The target is a bacterial DUF3224 domain-containing protein.

Target sequence: MKTRITVPFEITGWDQVPYAEQDEGPQLARAAVKKTFAGELSGTSTAELLLCSADDAHAGYIAQERVTGRLADREGTFVMQHGGIVDGEEQRPFGRIVPGSATGALAGLRGNVVFMHDAQGARLQLDYEFV

Starting binder sequence: MSEVAKRILELAKKFLEEKGDMNLFYDIQYALAIMNKRYILGVLERFNKKIGDLSNPRIQELLERFGRSKDAETYMEIAYEIVEEIVELNR

A model of the two together, with the target as the first chain:
Amino acid sequence: MKTRITVPFEITGWDQVPYAEQDEGPQLARAAVKKTFAGELSGTSTAELLLCSADDAHAGYIAQERVTGRLADREGTFVMQHGGIVDGEEQRPFGRIVPGSATGALAGLRGNVVFMHDAQGARLQLDYEFV
Amino acid sequence: MSEVAKRILELAKKFLEEKGDMNLFYDIQYALAIMNKRYILGVLERFNKKIGDLSNPRIQELLERFGRSKDAETYMEIAYEIVEEIVELNR
Repeated sequence: MKTRITVPFEITGWDQVPYAEQDEGPQLARAAVKKTFAGELSGTSTAELLLCSADDAHAGYIAQERVTGRLADREGTFVMQHGGIVDGEEQRPFGRIVPGSATGALAGLRGNVVFMHDAQGARLQLDYEFV
Repeated sequence: MSEVAKRILELAKKFLEEKGDMNLFYDIQYALAIMNKRYILGVLERFNKKIGDLSNPRIQELLERFGRSKDAETYMEIAYEIVEEIVELNR
């Protein structure tokens, strides 16, 4: 049975460093990011982001993020991979729980993730199941 | 990251550190790091709601112009003006 939840989160740390700097072309960076989730998913995460910014309208990022926490009364860890591409006015976010990455009582967790930011705040939409 | 985005981050960081609201700063930083227009609009609206003035017609006009603008150079300059105006209200 698939379940959809929306979980508020806060970013609690951001350490960004440029890399492979060049005179021409997009700026590349990596970032170590920490989050706290408070809701139906509760816990913390650490993420490694790779950022590419060509200009204000053309950019992309990818992230690998491990959550340590509790979901549906099950404790454990799991890994999400997510990202997004900005091409002018088009924005194409994507994300998924890496199959087989869940540990502990979360074993068998699968799903899709969408990170959202708006006037209501920062939230994670998680569509998940246990297989 | 563009020069305008860096200026936004510098201004927002200085101000939000003084206010003790680093979580809001990190949300602004995230939106600008990924250059997502919808996310940028959302965090600017939240910045105005939390610290600015929802009845301020200049900020509301700027938010509307940000949303309508299709040119990134233009809406990023507007984003800077929004942050600057909110900071000015709290001087």

Nothing here is measured; all structures and effects on binding are a model's predictions.

## Step 1: positions 1 and 70

For the binder variant with Met1→Gln and Lys70→Asn, binding probably deteriorates. Gln1 keeps a backbone hydrogen bond to target Gln27 but loses the one to Ser53, while Asn70 stays against target Glu89 and adds a hydrogen bond. The loss may outweigh the gain, though neither loop substitution is tested alone. The starting design remains the incumbent, the best so far and the basis for the next step.

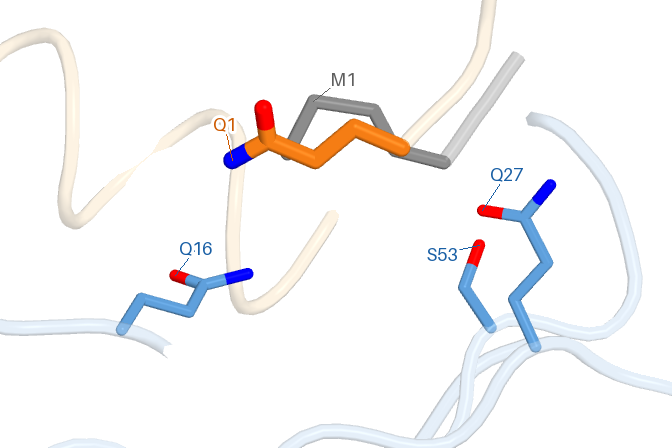
Met1→Gln is shown with the old side chain in gray, the new one in orange, and target Gln16, Gln27 and Ser53 in blue. Dashes in these pictures mark polar contacts in a single prediction; only those that persist from model to model count as bonds in the text.

## Step 2: positions 23 and 30

Bearing Asn23→His and Tyr30→Ile, the binder is predicted to bind far less strongly. In the incumbent's helix 2, Asn23 hydrogen-bonds to the backbone of target Ile11, and Tyr30 lies against target Ile11, Trp14 and His117 while bonding to Tyr61. Isoleucine has neither the ring nor a polar group, a plausible cost, but the variant cannot be placed reliably and is dropped.

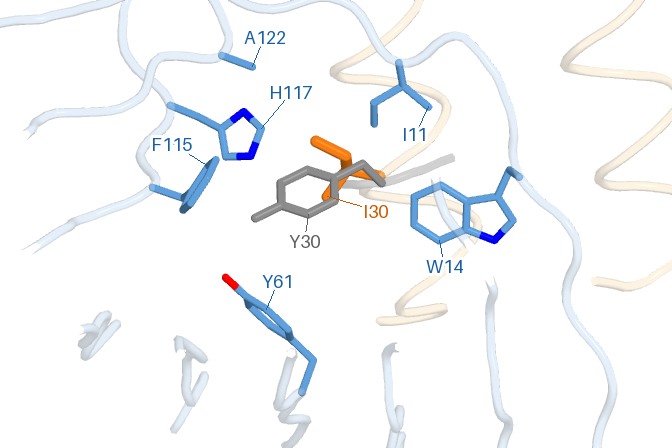
Tyr30→Ile is shown with target Ile11, Trp14, Tyr61 and His117.

## Step 3: positions 34 and 46

Computed scoring of Ile34→Met with Arg46→Gly places the pair far below the incumbent. Ile34 originally touches target Tyr61, and Arg46 rests on the target loop at Ala119 and Gly121. Glycine removes that side chain and may loosen helix 3, while methionine may fit differently from branched isoleucine. No dependable complex emerges to distinguish these explanations.

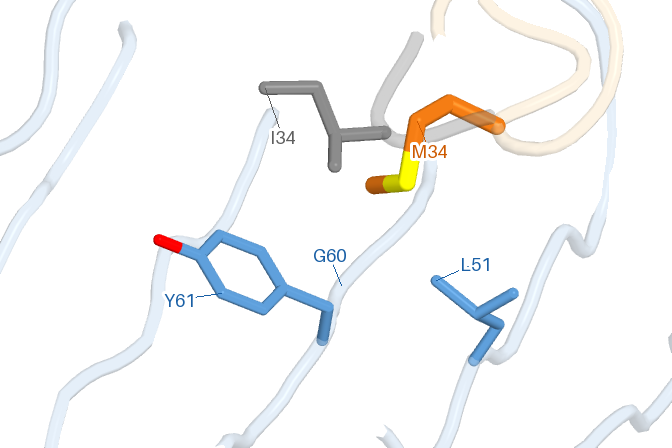
Ile34→Met is shown with target Leu51, Gly60 and Tyr61.

## Step 4: positions 23 and 38

Per the model, binding after Asn23→Ser and Arg38→Asn moves upward. Ser23 gives up the hydrogen bond to the target backbone and only grazes target Glu10 and Ile11. Asn38, like the arginine before it, hardly reaches target Gln91 and His117. These contacts do not explain the gain. Both substitutions enter the incumbent.

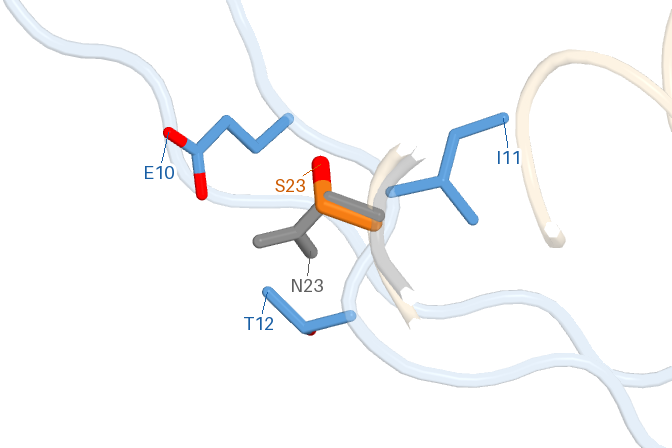
Asn23→Ser is shown with target Glu10, Ile11 and Thr12.

## Step 5: positions 23 and 39

Ser23→His with Tyr39→Leu probably leaves the binder holding the target far less tightly. Ser23 makes little contact, but Tyr39 in helix 3 lies against target Met116 and His117 and hydrogen-bonds to the backbone of Phe115. Leucine's side chain cannot form that bond, making it the likelier cause, although the variant's position is uncertain and histidine may contribute.

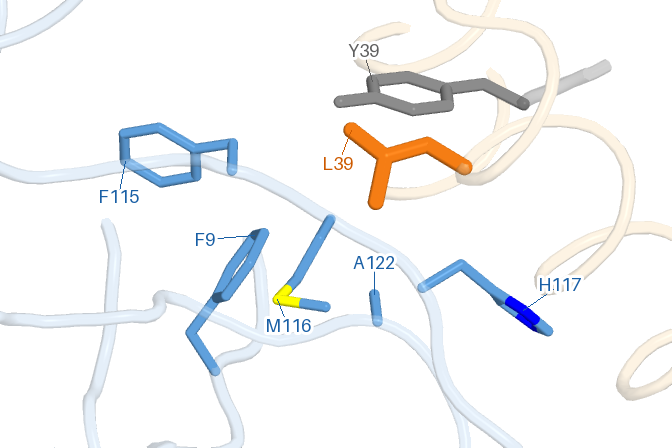
Tyr39→Leu is shown with target Phe115, Met116 and His117.

## Step 6: positions 33 and 34

For the Ala33→Gly and Ile34→Val variant, binding probably deteriorates sharply. In the incumbent, Ala33 meets target Trp14 and Leu51, and Ile34 meets target Tyr61. Both substitutions trim nonpolar surface from this hydrophobic patch, and glycine may also destabilize helix 2. Without a trustworthy bound structure, both reasons remain inferences.

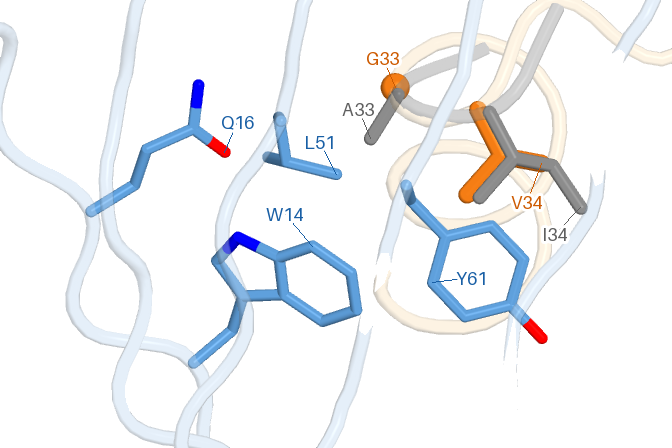
Ala33→Gly and Ile34→Val are shown with target Trp14, Gln16, Leu51 and Tyr61.

## Step 7: positions 1 and 26

Bearing Met1→Tyr and Tyr26→Ala, the binder is expected to bind much less strongly. Met1 makes a backbone hydrogen bond to target Gln27, whereas Tyr26 covers the target strand from Ile11 to Trp14. A methyl group cannot span that surface, which plausibly accounts for the loss, but the model finds no convincing placement and Tyr1 may share the blame.

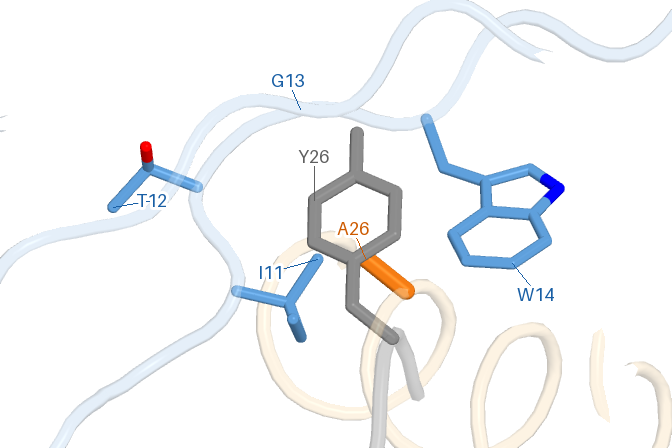
Tyr26→Ala is shown with target Ile11, Thr12, Gly13 and Trp14.

## Step 8: positions 23 and 26

Scoring of Ser23→Trp with Tyr26→Leu places predicted binding below the incumbent's. Trp23 reaches target Thr12, and Leu26 keeps target Thr12 through Trp14 but loses Ile11. The binder shifts: Tyr30 and Ile34 exchange their contacts with target Tyr61 for new ones, including hydrogen bonds to target His117 and Gln91 respectively, and Tyr39 loses its bond to target Phe115. The new arrangement apparently fails to compensate.

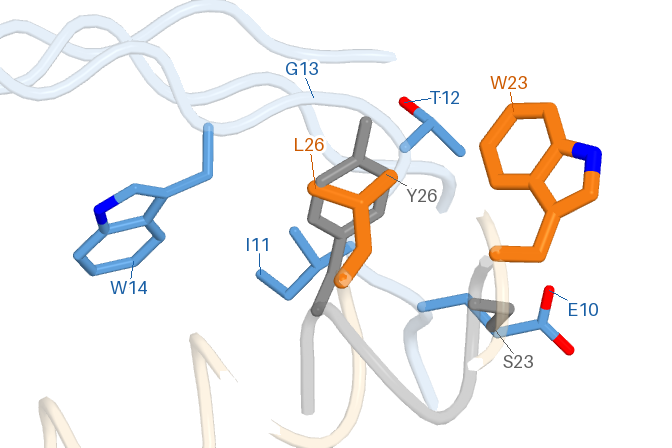
Ser23→Trp and Tyr26→Leu are shown with target Glu10 through Trp14.

## Step 9: positions 30 and 39

Per the model, binding after Tyr30→Phe and Tyr39→Met moves steeply downward. Phe30 preserves the aromatic packing but cannot hydrogen-bond to target Tyr61. Met39 retains target His117 while losing Met116 and the bond to Phe115. Binder Ser2 also loses its bond to target Asp56, and Ala72 its contact with target Ala57. Removing both hydroxyls may leave the helices poorly anchored.

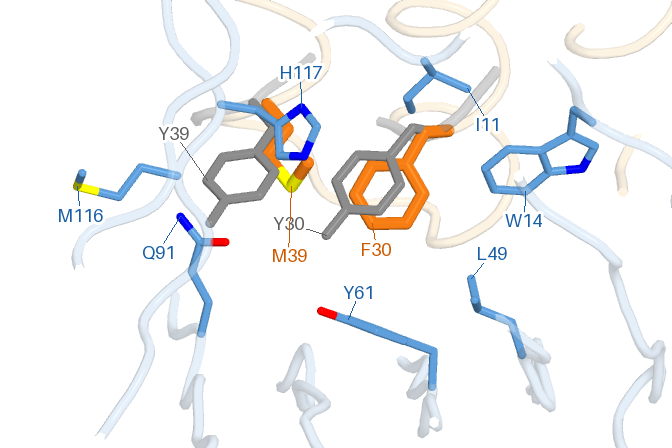
Tyr30→Phe and Tyr39→Met are shown with target Ile11, Trp14, Tyr61, Met116 and His117.

## Step 10: positions 30 and 45

Tyr30→Leu with Glu45→Asp probably leaves the binder far more loosely bound. Leucine lacks the flat ring that Tyr30 sets against target Ile11, Trp14 and His117, and aspartate shortens a side chain that touches target Ala119. The bound geometry is unresolved, but the parallel with step 2 suggests that aliphatic residues suit position 30 poorly.

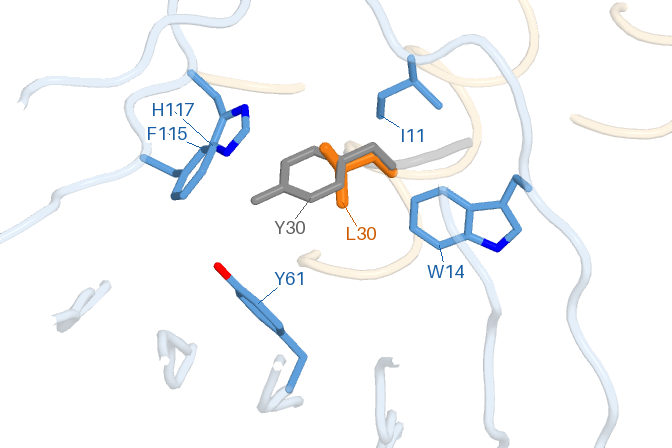
Tyr30→Leu is shown with target Ile11, Trp14, Tyr61, Phe115 and His117.

## Step 11: positions 30 and 37

For the Tyr30→Phe and Lys37→Arg variant, binding probably deteriorates. Binder position 37 only brushes target Gln91 with either side chain. Phe30 again keeps the packing and loses the bond to target Tyr61, suggesting that a hydrogen-bonding group on the ring is useful. The milder decline than in step 9 hints that Met39 carries a cost of its own.

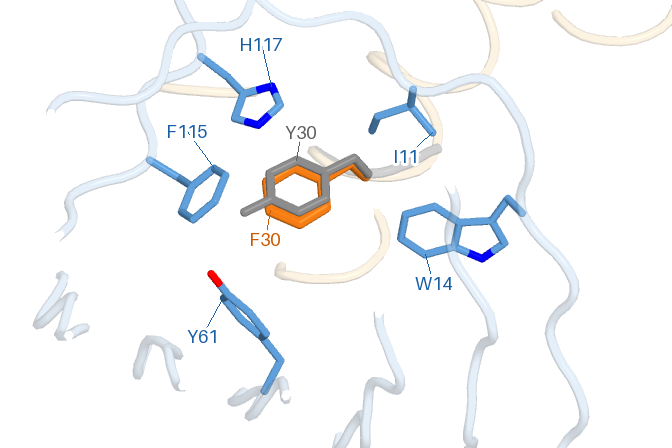
Tyr30→Phe is shown with target Ile11, Trp14, Tyr61, Phe115 and His117.

## Step 12: positions 29 and 39

Bearing Gln29→Lys and Tyr39→Leu, the binder is predicted to bind far less strongly. Lys29 still rests on target Trp14, but Leu39 trades target Phe115, Met116 and His117 for Ala122. The binder moves, gaining hydrogen bonds to target Glu10 and Ile11, while Tyr30 loses its bond to target Tyr61 and its contact with His117. With steps 5 and 9, this suggests that Tyr39 helps hold the interface in register.

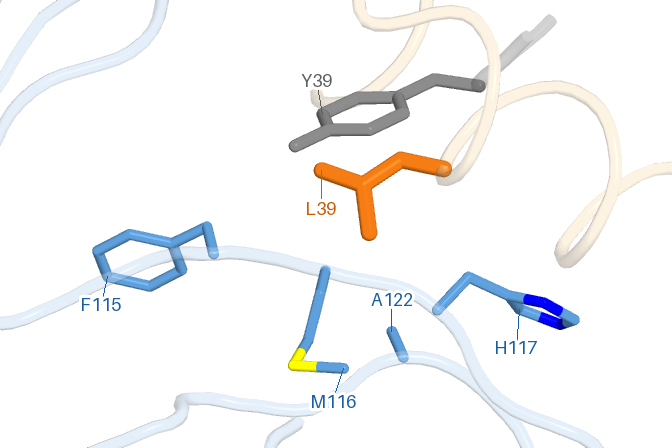
Tyr39→Leu is shown with target Phe115, Met116, His117 and Ala122.

## Step 13: positions 30 and 37

Computed scoring of Tyr30→Leu with Lys37→Glu puts the variant far below the incumbent. Lys37 sits at the interface margin near target Gln91, so losing the Tyr30 ring and its bond to target Tyr61 seems the likelier cause. The model settles on no reliable arrangement, however, and the charge reversal may also matter.

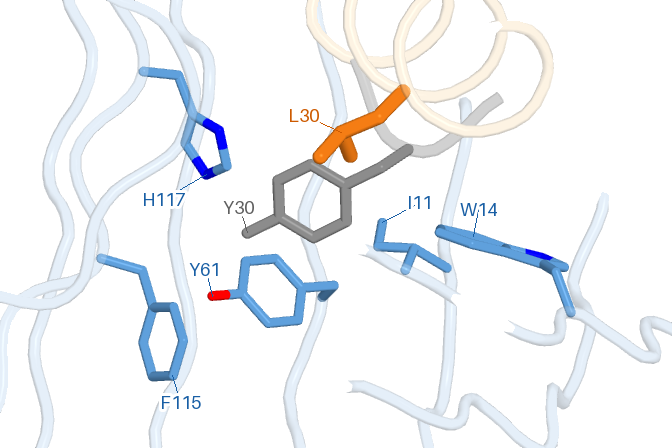
Tyr30→Leu is shown with target Ile11, Trp14, Tyr61, Phe115 and His117.

## Step 14: positions 35 and 69

Per the model, binding after Met35→Lys and Ser69→Asn moves upward. In the loop after helix 2, Lys35 preserves methionine's packing against target Asp56 and Ala59 and adds a salt bridge to Asp56, as a long chain with a positive tip can. Binder position 69 makes no lasting target contact before or after, so lysine is the more plausible contributor, though it is not isolated. Both substitutions are carried forward.

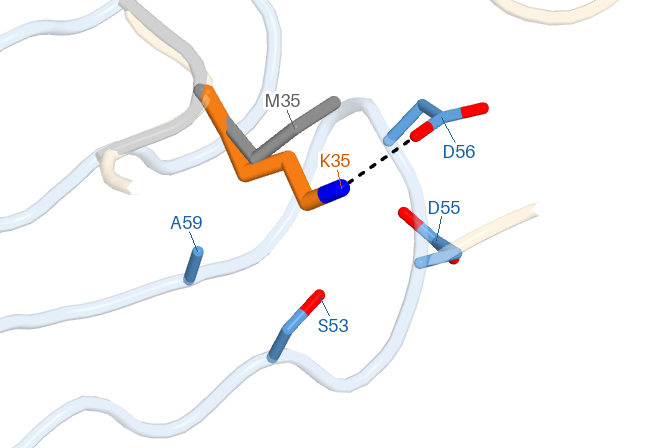
Met35→Lys is shown with target Ser53, Asp55, Asp56 and Ala59.

## Step 15: positions 29 and 36

Gln29→Ile with Asn36→Arg probably leaves the binder less tightly bound than the new incumbent. Ile29 still touches target Trp14, and Arg36 keeps the hydrogen bond and packing with target Gln91 while also reaching His117. No contact is lost, so the reason for the decline is unclear.

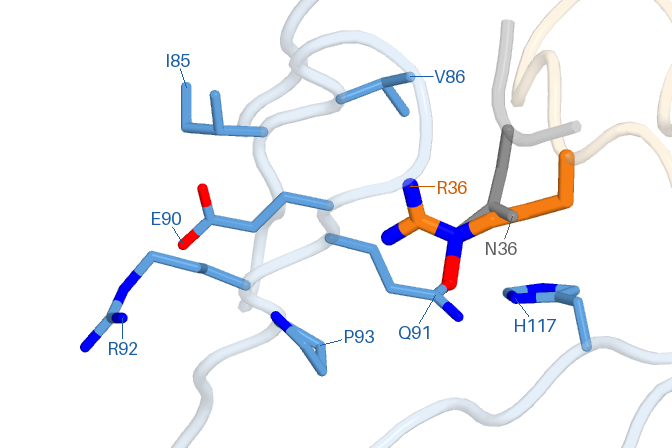
Asn36→Arg is shown with target residues including Val86, Gln91, Pro93 and His117.

## Step 16: positions 72 and 76

For the Ala72→Leu and Met76→Lys variant, binding probably deteriorates greatly. In helix 5, Lys76 adds a salt bridge to its contact with target Asp56, while Leu72 leaves that residue for target Ala57 and Gly88. Binder Ser2 loses its bond to Asp56, and Lys70 parts from target Glu89. Leucine's bulk may disturb these loop contacts, or another lysine may crowd an aspartate already paired with binder Lys35.

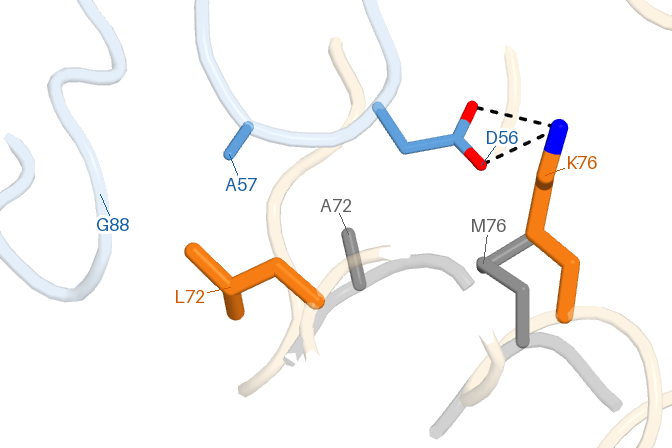
Ala72→Leu and Met76→Lys are shown with target Asp56, Ala57 and Gly88.

## Step 17: positions 30 and 46

Bearing Tyr30→Trp and Arg46→His, the binder is predicted to bind far more strongly. Trp30 keeps target Ile11, Trp14 and His117, adds packing against Leu49 and Tyr61, and hydrogen-bonds to His117 in place of Tyr61. His46 stays on target Ala119 and Gly121 and now bonds to their backbones. Binder Asn38 and Lys49 gain hydrogen bonds to target Gln91 and Gln120 respectively, and Val43 meets target His117. The larger indole may fill the site better while histidine secures the loop, but their shares cannot be separated. Both are kept.

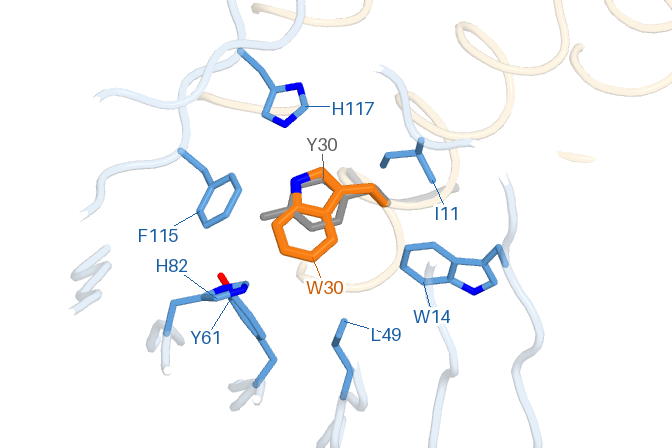
Tyr30→Trp is shown with target Ile11, Trp14, Leu49, Tyr61 and His117.

## The resulting design

The best design comes from step 17 and is predicted to bind far better than the start. It carries Asn23→Ser, Tyr30→Trp, Met35→Lys, Arg38→Asn, Arg46→His and Ser69→Asn.

Final binder sequence: MSEVAKRILELAKKFLEEKGDMSLFYDIQWALAIKNKNYILGVLEHFNKKIGDLSNPRIQELLERFGRNKDAETYMEIAYEIVEEIVELNR

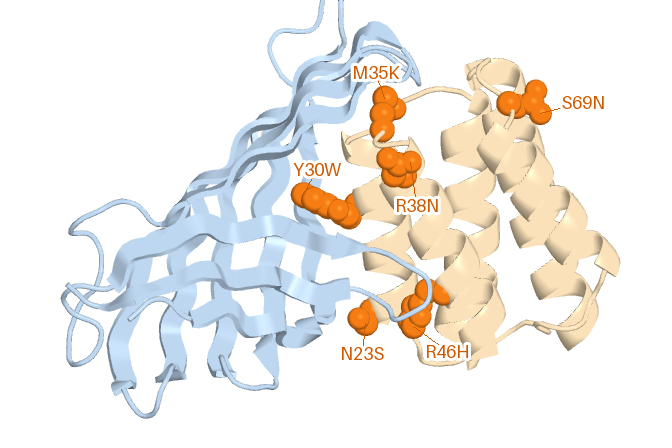
The final complex is shown with the target in pale blue, the binder in pale orange and the substituted side chains as orange spheres.

Because every step pairs two substitutions, preferences at single positions are inferred. The predictions favor an interface carried by aromatic binder residues: tyrosine at 26 along the target's Ile11–Trp14 strand, a large hydrogen-bonding ring at 30, preferably tryptophan, and tyrosine at 39 to reach the backbone of target Phe115. Around these, they favor Ala33 and Ile34 against target Trp14 and Tyr61, lysine at 35 beside target Asp56, histidine at 46 on the target's Ala119–Gly121 loop, and a small residue at 23.

They disfavor aliphatic replacements for the aromatic residues, phenylalanine at 30, glycine in the contacting helices, and extra bulk at 72 combined with lysine at 76. An added hydrogen bond or salt bridge appears to help only when the surrounding contacts survive.